# Reshaping a minibinder against an archaeal acetate–CoA ligase

The surface covered by this 89-residue minibinder combined exposed strand edges, a loop region bearing tyrosines and prolines, and helices with both hydrophobic and charged side chains. It belonged to subunit alpha of acetate–CoA ligase [ADP-forming] II from Archaea, possibly a single domain of that protein.

Target sequence: MNVAVIGASADRKKYGNKAVRAWIAAGHSVYPVNPKENEIEGIRCYKSISEIPVNVDVATLYLPPSAAVLALDQIAEKKVGLVYVNPGVESPELSAKGKTLKLRLINACSILAAGQDPEKL

Starting binder: GLSKKEELALSFGPYFNGNIDDAENFALTIDVLINILEKIGSSKKMIDEFKKLKKKVLKAKSEKELKKLQKEYIKLFKKYYKKGKKYYQ

Computed backbone of the complex, before any changes:
């Protein structure tokens, strides 16, 4: 699958970095998104999901709740099939907007969903 | 007590996924949790309780029934864990 990590990080101690490495280790094509980074883990980093040149099957959010709400517009435009809302990203506003945009938002740790152990990354 | 991976898997707190009006999405949310719990080796008892709930959600025929199942889901979550952990930092 093509997996966008939105709020990816260059800091290997942060979950936004661990998620990039986890989804690679699970055998997926990973597209980090962070407007402040050019490269993460040796992979081109995109300024927005809109700039990813392929279809995105899965997006995984590592953003503050308010930023995540704003990000849903571009995620919906990209027609992403499934969006992981990691612990701490969820809000009532996010859920309401996801419903309006007809997005499949799943509250889950996406690293565990990829079959990886955050403590070993 | 819960393992660290179990705490992470259950870390959404008492607030439910806002997609409860859609039985398929509610069941999918539970199914993702079940798959994670199986992969990390959680107890059969915990996994079976979530499996029973998923089965009820898939059989639900009304919004009133889905709201009742949401309360059951929150209660089951509180039985095992209720604190969240932030991942965007």
């Amino acid at each position: 699958m093509n997996v966008a990590v939105i709020g990816a990080s260059a800091d290997r101690k942060k979950y936004g970095n661990k998620a990039v490495r986890a989804w690679i280790a699970a055998g997926h094509s990973v597209y980090p998104v962070n407007p402040k980074e050019n490269e993460i883990e040796g992979i081109r980093c995109y300024k927005s999901i809109s700039e990813i040149p392929v279809n995105v099957d899965v997006a995984t959010l590592y953003l503050p709740p308010s930023a995540a709400v704003l990000a849903l517009d571009q995620i919906a435009e990209k027609k992403v099939g499934l969006v992981y809302v990691n612990p701490g990203v969820e809000s009532p506003e996010l859920s309401a907007k996801g419903k309006t945009l007809k997005l499949r938002l799943i509250n889950a740790c996406s690293i565990l969903a990829a079959g990886q152990d955050p403590e070993k990354l | 007590g819960l393992s660290k991976k179990e705490e992470l898997a259950l870390s959404f707190g008492p607030y439910f996924n806002g997609n409860i009006d859609d039985a398929e999405n509610f069941a999918l949310t539970i199914d993702v949790l079940i798959n994670i719990l199986e992969k990390i080796g959680s107890s059969k008892k915990m996994i079976d309780e979530f499996k029973k709930l998923k089965k009820k959600v898939l059989k639900a025929k009304s919004e009133k029934e889905l709201k009742k199942l949401q309360k059951e889901y929150i209660k089951l979550f509180k039985k095992y864990y209720k604190k969240g952990k932030k991942y965007y930092q």

All structures and binding outcomes here came from computation, and none was measured in an experiment.

In the starting model, the binder's first helix met target L112, D117 and E119, and its second helix lay against target I106. The loop between them ran past target P87, S95 and N107, while the binder's tail reached target Y62 through P65. Each variant was made from the running best and compared with it. Swaps always name binder positions.

## The first helix and the loop beyond it

The first variant, F12E, replaced a loop phenylalanine that rested against target P87, N107 and A108. The swap was computed to be unfavorable, and the binder could no longer be placed with confidence. Glutamate probably suited this site poorly because it removed a broad nonpolar face and put a water-seeking charge against proline and alanine.

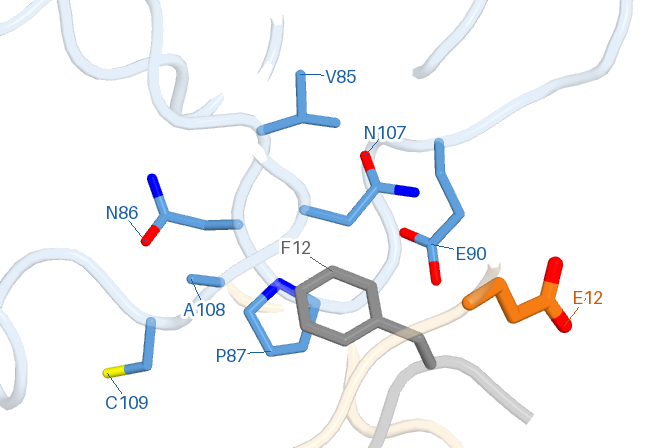
F12E is shown near target P87, N107 and A108, with the old side chain gray, the new one orange and target residues blue. These views use one predicted model apiece and draw its polar contacts as dashes; the discussion ignores those that don't recur across predictions.

Next door, S11L changed a serine that only grazed target P87. The modelled interface deteriorated sharply, leaving no reliable pose. Although leucine often packs well on proline, there may have been room here only for a small residue.

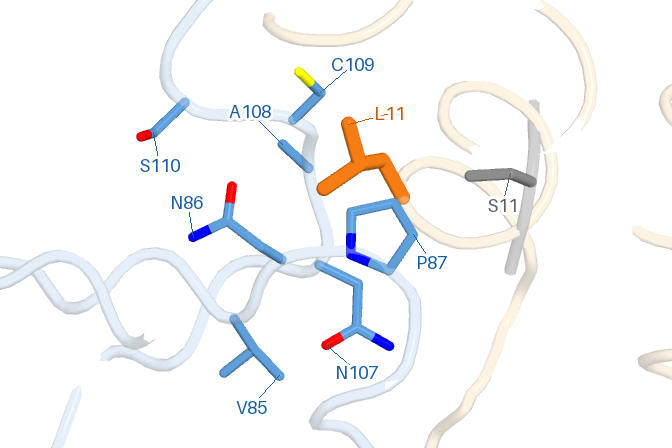
S11L is shown near target P87, N107 and C109, with the variant laid onto the earlier pose.

A9K altered an alanine in the first helix that lightly brushed target L112. The result was a predicted loss, again without a dependable placement. A long side chain may have been hard to accommodate in the space a methyl group had occupied. The starting design remained the running best.

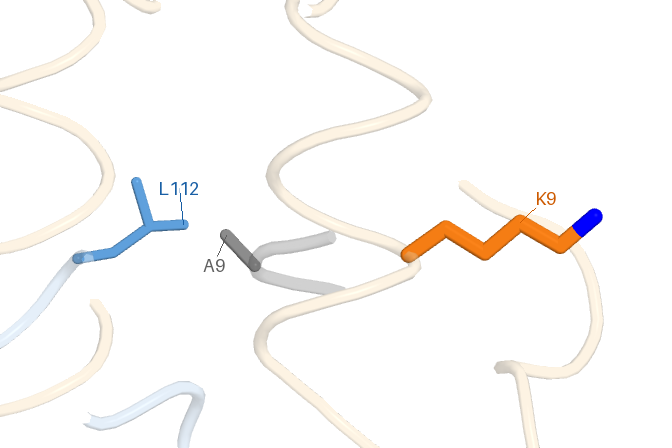
A9K is shown beside target L112, with the variant laid onto the earlier pose.

K4R exchanged a lysine in the same helix that lay against target E119 and formed a salt bridge with it. The modelled interface improved, and this variant became the running best. Arginine kept both interactions with the same partner. Its flat guanidinium group offers more hydrogen-bond donors than lysine's amine and may have fitted the carboxylate better.

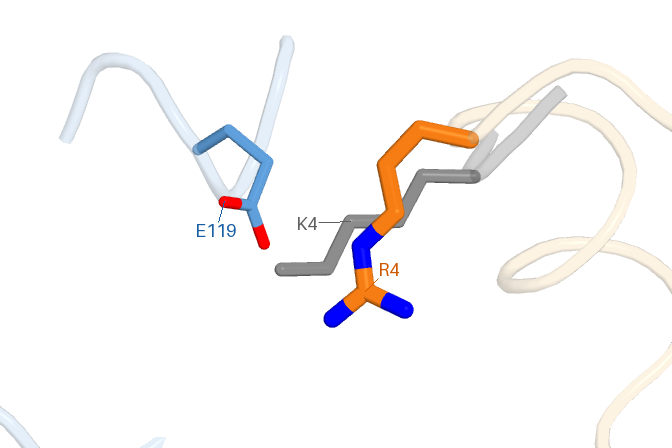
K4R is shown next to target E119.

## The central loop and second helix

R4K/F16P/T29N changed the arginine paired with target E119, a loop phenylalanine whose backbone hydrogen-bonded to target N107, and a second-helix threonine that skimmed target L105, I106 and N107. Together they brought a large predicted loss, and the pose became uncertain. Undoing the arginine swap may have contributed, but the lysine-bearing start had been placed on the target, and the individual effects could not be separated.

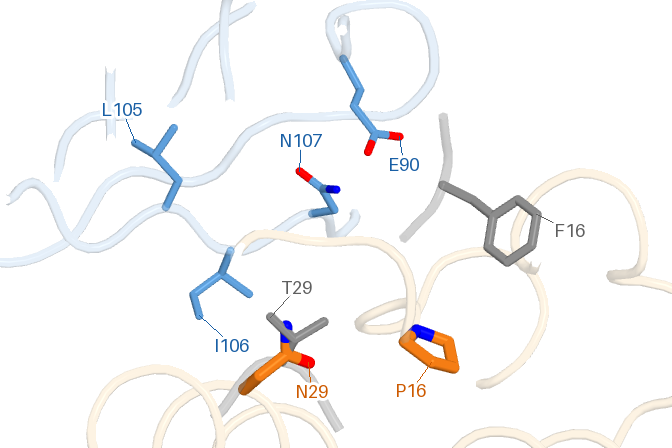
T29N and F16P are shown with target E90, L105, I106 and N107.

F12M/G18H/Y88A spanned the central loop and tail. In the running best, binder F12 touched target N86, P87, E90, N107 and A108, while G18 grazed target S95 and N107. Binder Y88 lay across target Y62 through P65 and G88. The combination was computed to be unfavorable.

Methionine kept the phenylalanine's partners and histidine settled against target S95, but alanine made no lasting contact. Binder K5 and L8 gained some packing, while G13, K85 and Y87 lost interactions. Removing the large tyrosine plausibly loosened the tail, though no swap was tested alone.

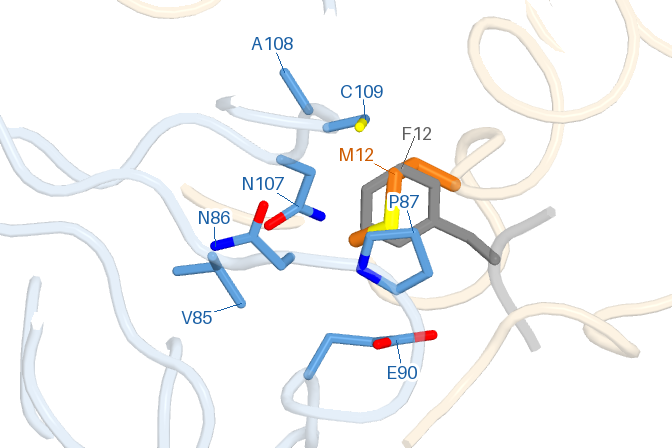
F12M is shown among target N86, P87, E90, N107 and A108.

G13K/I20L/T29N involved a glycine whose backbone hydrogen-bonded to target E90, an isoleucine with no regular target contact, and the threonine beside target L105 through N107. This variant gave a predicted gain, and all three swaps were carried into the new running best.

Binder K13 kept the backbone bond and added packing against target E90, while L20 stayed clear of the target. Binder N29 packed against target I106 and hydrogen-bonded to the backbone of L105 and N107. An asparagine amide can both donate and accept hydrogen bonds, which suits an exposed strand edge. Elsewhere, the first helix gained packing and the tail lost some contacts. The gain could not yet be assigned to any one swap.

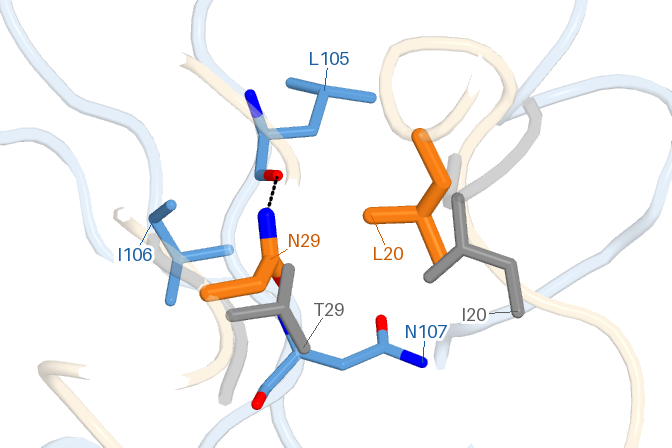
T29N and I20L are shown with target L105, I106 and N107.

## The helix faces and the tail

R4G/A9M/V32F replaced the arginine paired with target E119, the alanine near target L112, and a valine resting on target I106. It was computed to be strongly unfavorable, with no trustworthy pose. Glycine could not form the salt bridge and tends to destabilize helices, while the two larger residues may have crowded the interface. Any of these could have contributed.

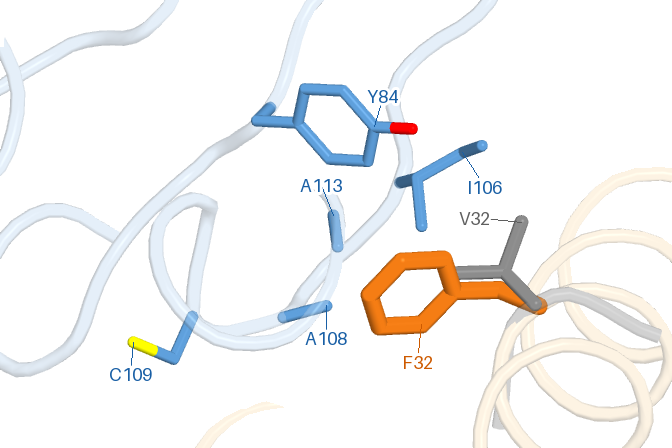
V32F is shown near target Y84, I106, A108 and A113.

A9Y changed only the alanine bordering target L112. A large predicted loss followed, and the binder's position was again unresolved. Lysine, methionine and tyrosine differ chemically, yet every variant carrying one of them here had lost its pose. Size was therefore the likeliest common problem, although methionine had come with other swaps.

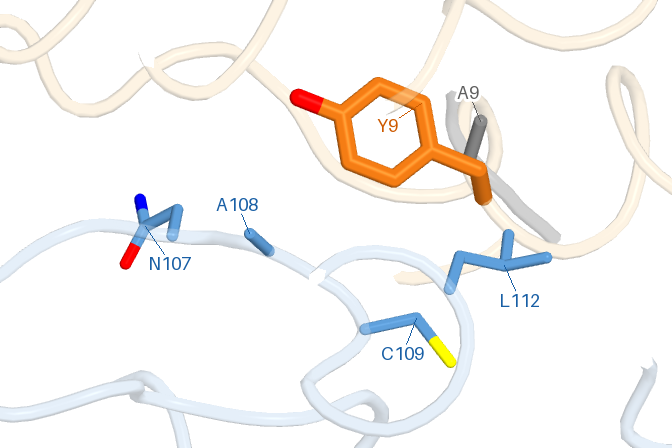
A9Y is shown near target A108, C109 and L112.

Y87F removed the hydroxyl from a tail tyrosine that had no persistent target contact in the running best. The modelled interface was essentially unchanged in quality, and the swap was not kept.

Phenylalanine lay against target Y15, Y62, N86, P87 and C109, and its backbone bonded to that of P87. Binder Y88 gained packing, while binder L8 lost contact with target C109 and L112. The starting tyrosine had made most of the same contacts, suggesting that either ring could fit and that the tail's placement varied between models.

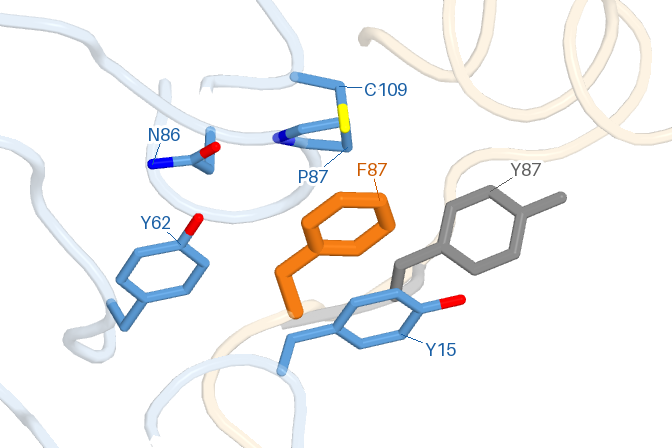
Y87F is shown among target Y15, Y62, N86, P87 and C109.

## The strand edge and surrounding loops

N29T restored threonine in place of the asparagine that touched target I106 and bonded to the backbone of L105 and N107. The modelled interface deteriorated. Threonine only brushed L105 and I106, and the hydrogen bonds disappeared. This single reversal showed that N29 helped in this background, probably because its amide reached backbone groups that the shorter threonine could not.

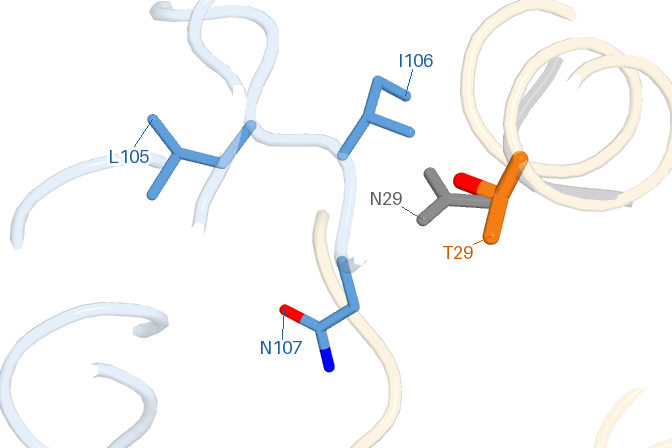
N29T is shown alongside target L105, I106 and N107.

N17D/K85Q/K86F changed a loop asparagine that grazed target S95 and two tail lysines with no stable target contacts. The predicted loss was large, and no convincing pose emerged. Such sparse contacts did not explain it. All three swaps made the binder's net charge more negative, and they might also have altered its loop shapes.

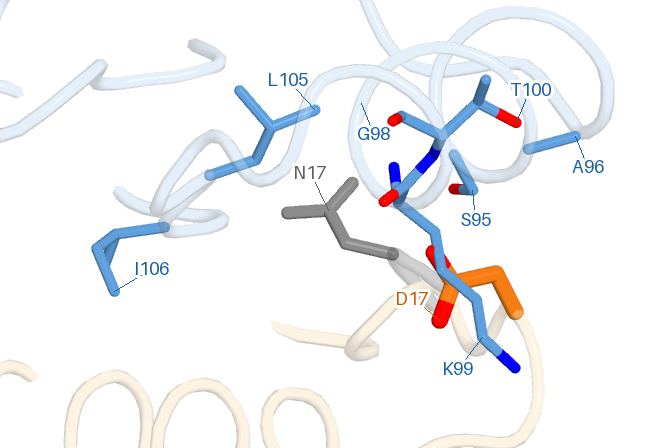
N17D is shown near target S95, K99 and L105, with the variant laid onto the earlier pose.

L8A/F16M/E63F reached three parts of the binder. L8 packed against target C109, L112 and P118, the backbone of F16 now bonded to target S95, and E63, in the fourth helix, lay at the fringe of target K99. The modelled interface deteriorated greatly.

Alanine only skimmed target P87, C109 and L112, methionine leaned on target E90, and the new phenylalanine found no steady partner. Lost hydrophobic packing at position 8 was a plausible cause, but the other swaps could have shared the blame.

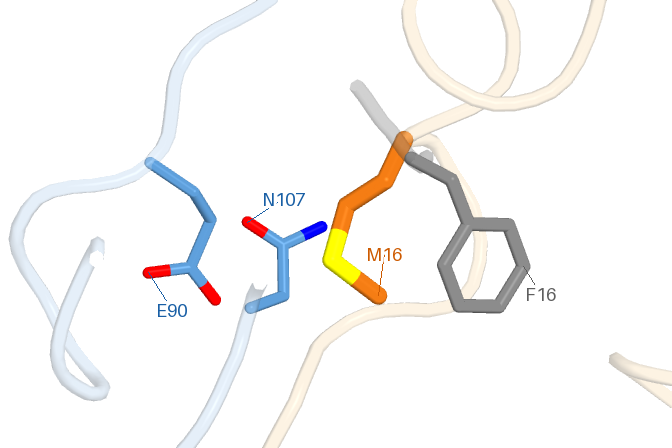
F16M is shown with target E90 and N107.

E63Y changed just the glutamate at the edge of target K99. It was computed to be unfavorable. Like phenylalanine before it, tyrosine made no sustained target contact, although binder Y87 regained packing on target P87. The glutamate may have supplied a weak attraction to the lysine that neither aromatic residue replaced.

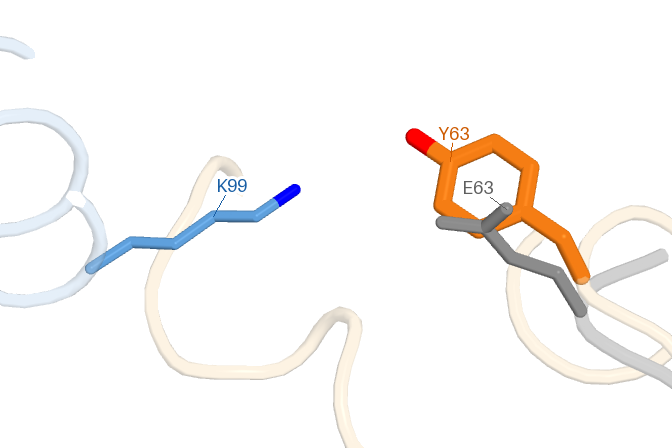
E63Y is shown near target K99.

F16P, on its own, replaced the loop phenylalanine whose backbone bonded to target S95. It produced a large predicted gain and became the running best.

Proline itself made no lasting target contact. Instead, binder N19 packed against target S95 and formed backbone hydrogen bonds with it, while binder K5 and L8 gave up some packing. Proline restricts backbone rotation and may have favored a loop shape that presented N19 to the target. Any such benefit depended on context, since the earlier R4K/F16P/T29N variant had lost its pose. That design lacked R4, K13 and L20, and the contacts did not reveal which difference mattered.

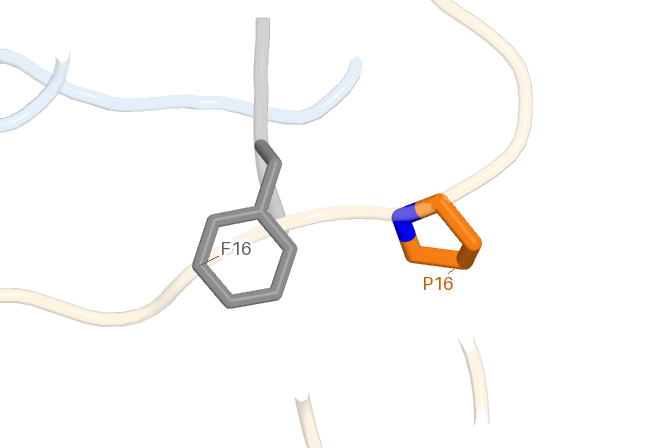
F16P is shown with the old binder laid onto the new pose and no target residue close enough to be drawn.

S11F/G18K/Y88F changed the serine now packed against target P87, a glycine skirting target S95, A96 and K99, and the tyrosine covering target Y62 through P65 and G88. The variant was computed to be highly unfavorable and could not be positioned reliably. Bulk at position 11 was a reasonable suspect, given the S11L result. Placing a lysine near target K99 or removing the tyrosine hydroxyl might also have hurt.

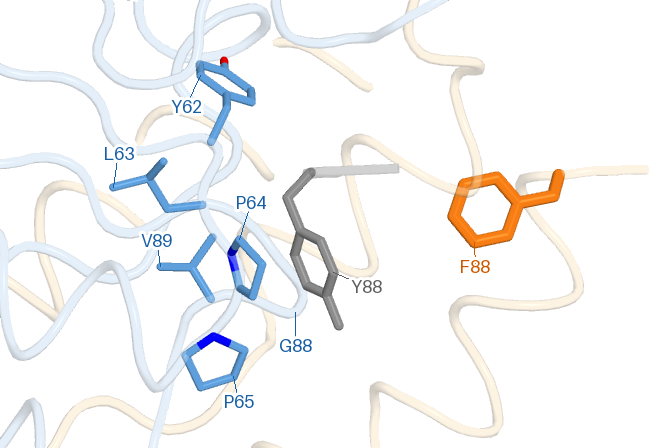
Y88F is shown near target Y62, L63, P64, P65 and G88, with the variant laid onto the earlier pose.

## What this surface wants

The best design overall was the one produced by the lone F16P swap, carrying K4R/G13K/F16P/I20L/T29N relative to the start. Its modelled interface was greatly improved and was predicted with confidence.

Final binder: GLSRKEELALSFKPYPNGNLDDAENFALNIDVLINILEKIGSSKKMIDEFKKLKKKVLKAKSEKELKKLQKEYIKLFKKYYKKGKKYYQ

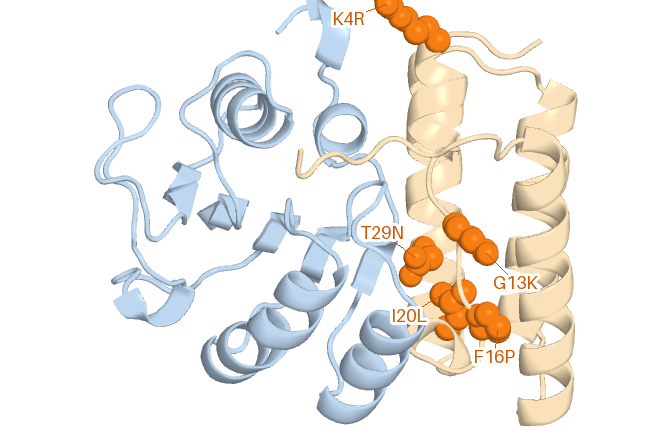
The final complex is shown with the target pale blue, the binder pale orange and the side chains that differ from the start as orange spheres.

Along the target's L105 to N107 strand edge, the predictions favored polar partners for the backbone, especially asparagine at binder position 29. Binder N19 and N25 also bonded to the backbone of target L105, though neither was varied. In the final background, proline at position 16 was strongly favored, apparently for shaping the loop.

Nonpolar contacts flanked these bonds. Binder L28 and V32 covered target I106, I36 met target L112 and A113, and L8 met target P118. Binder F12 and the tail aromatics Y87 and Y88 lay on the target's proline-bearing loops, with phenylalanine serving about as well at position 87. At the rim, the predictions favored arginine at position 4 opposite target E119. Binder K5, D21 and E24 made further modelled salt bridges with target D117, K99 and R104, respectively.

The predictions argued against enlarging binder A9 or S11, placing a negative charge at position 12, or putting an aromatic residue at position 63. Trimming L8 or Y88 also looked risky, although that evidence came only from combined swaps.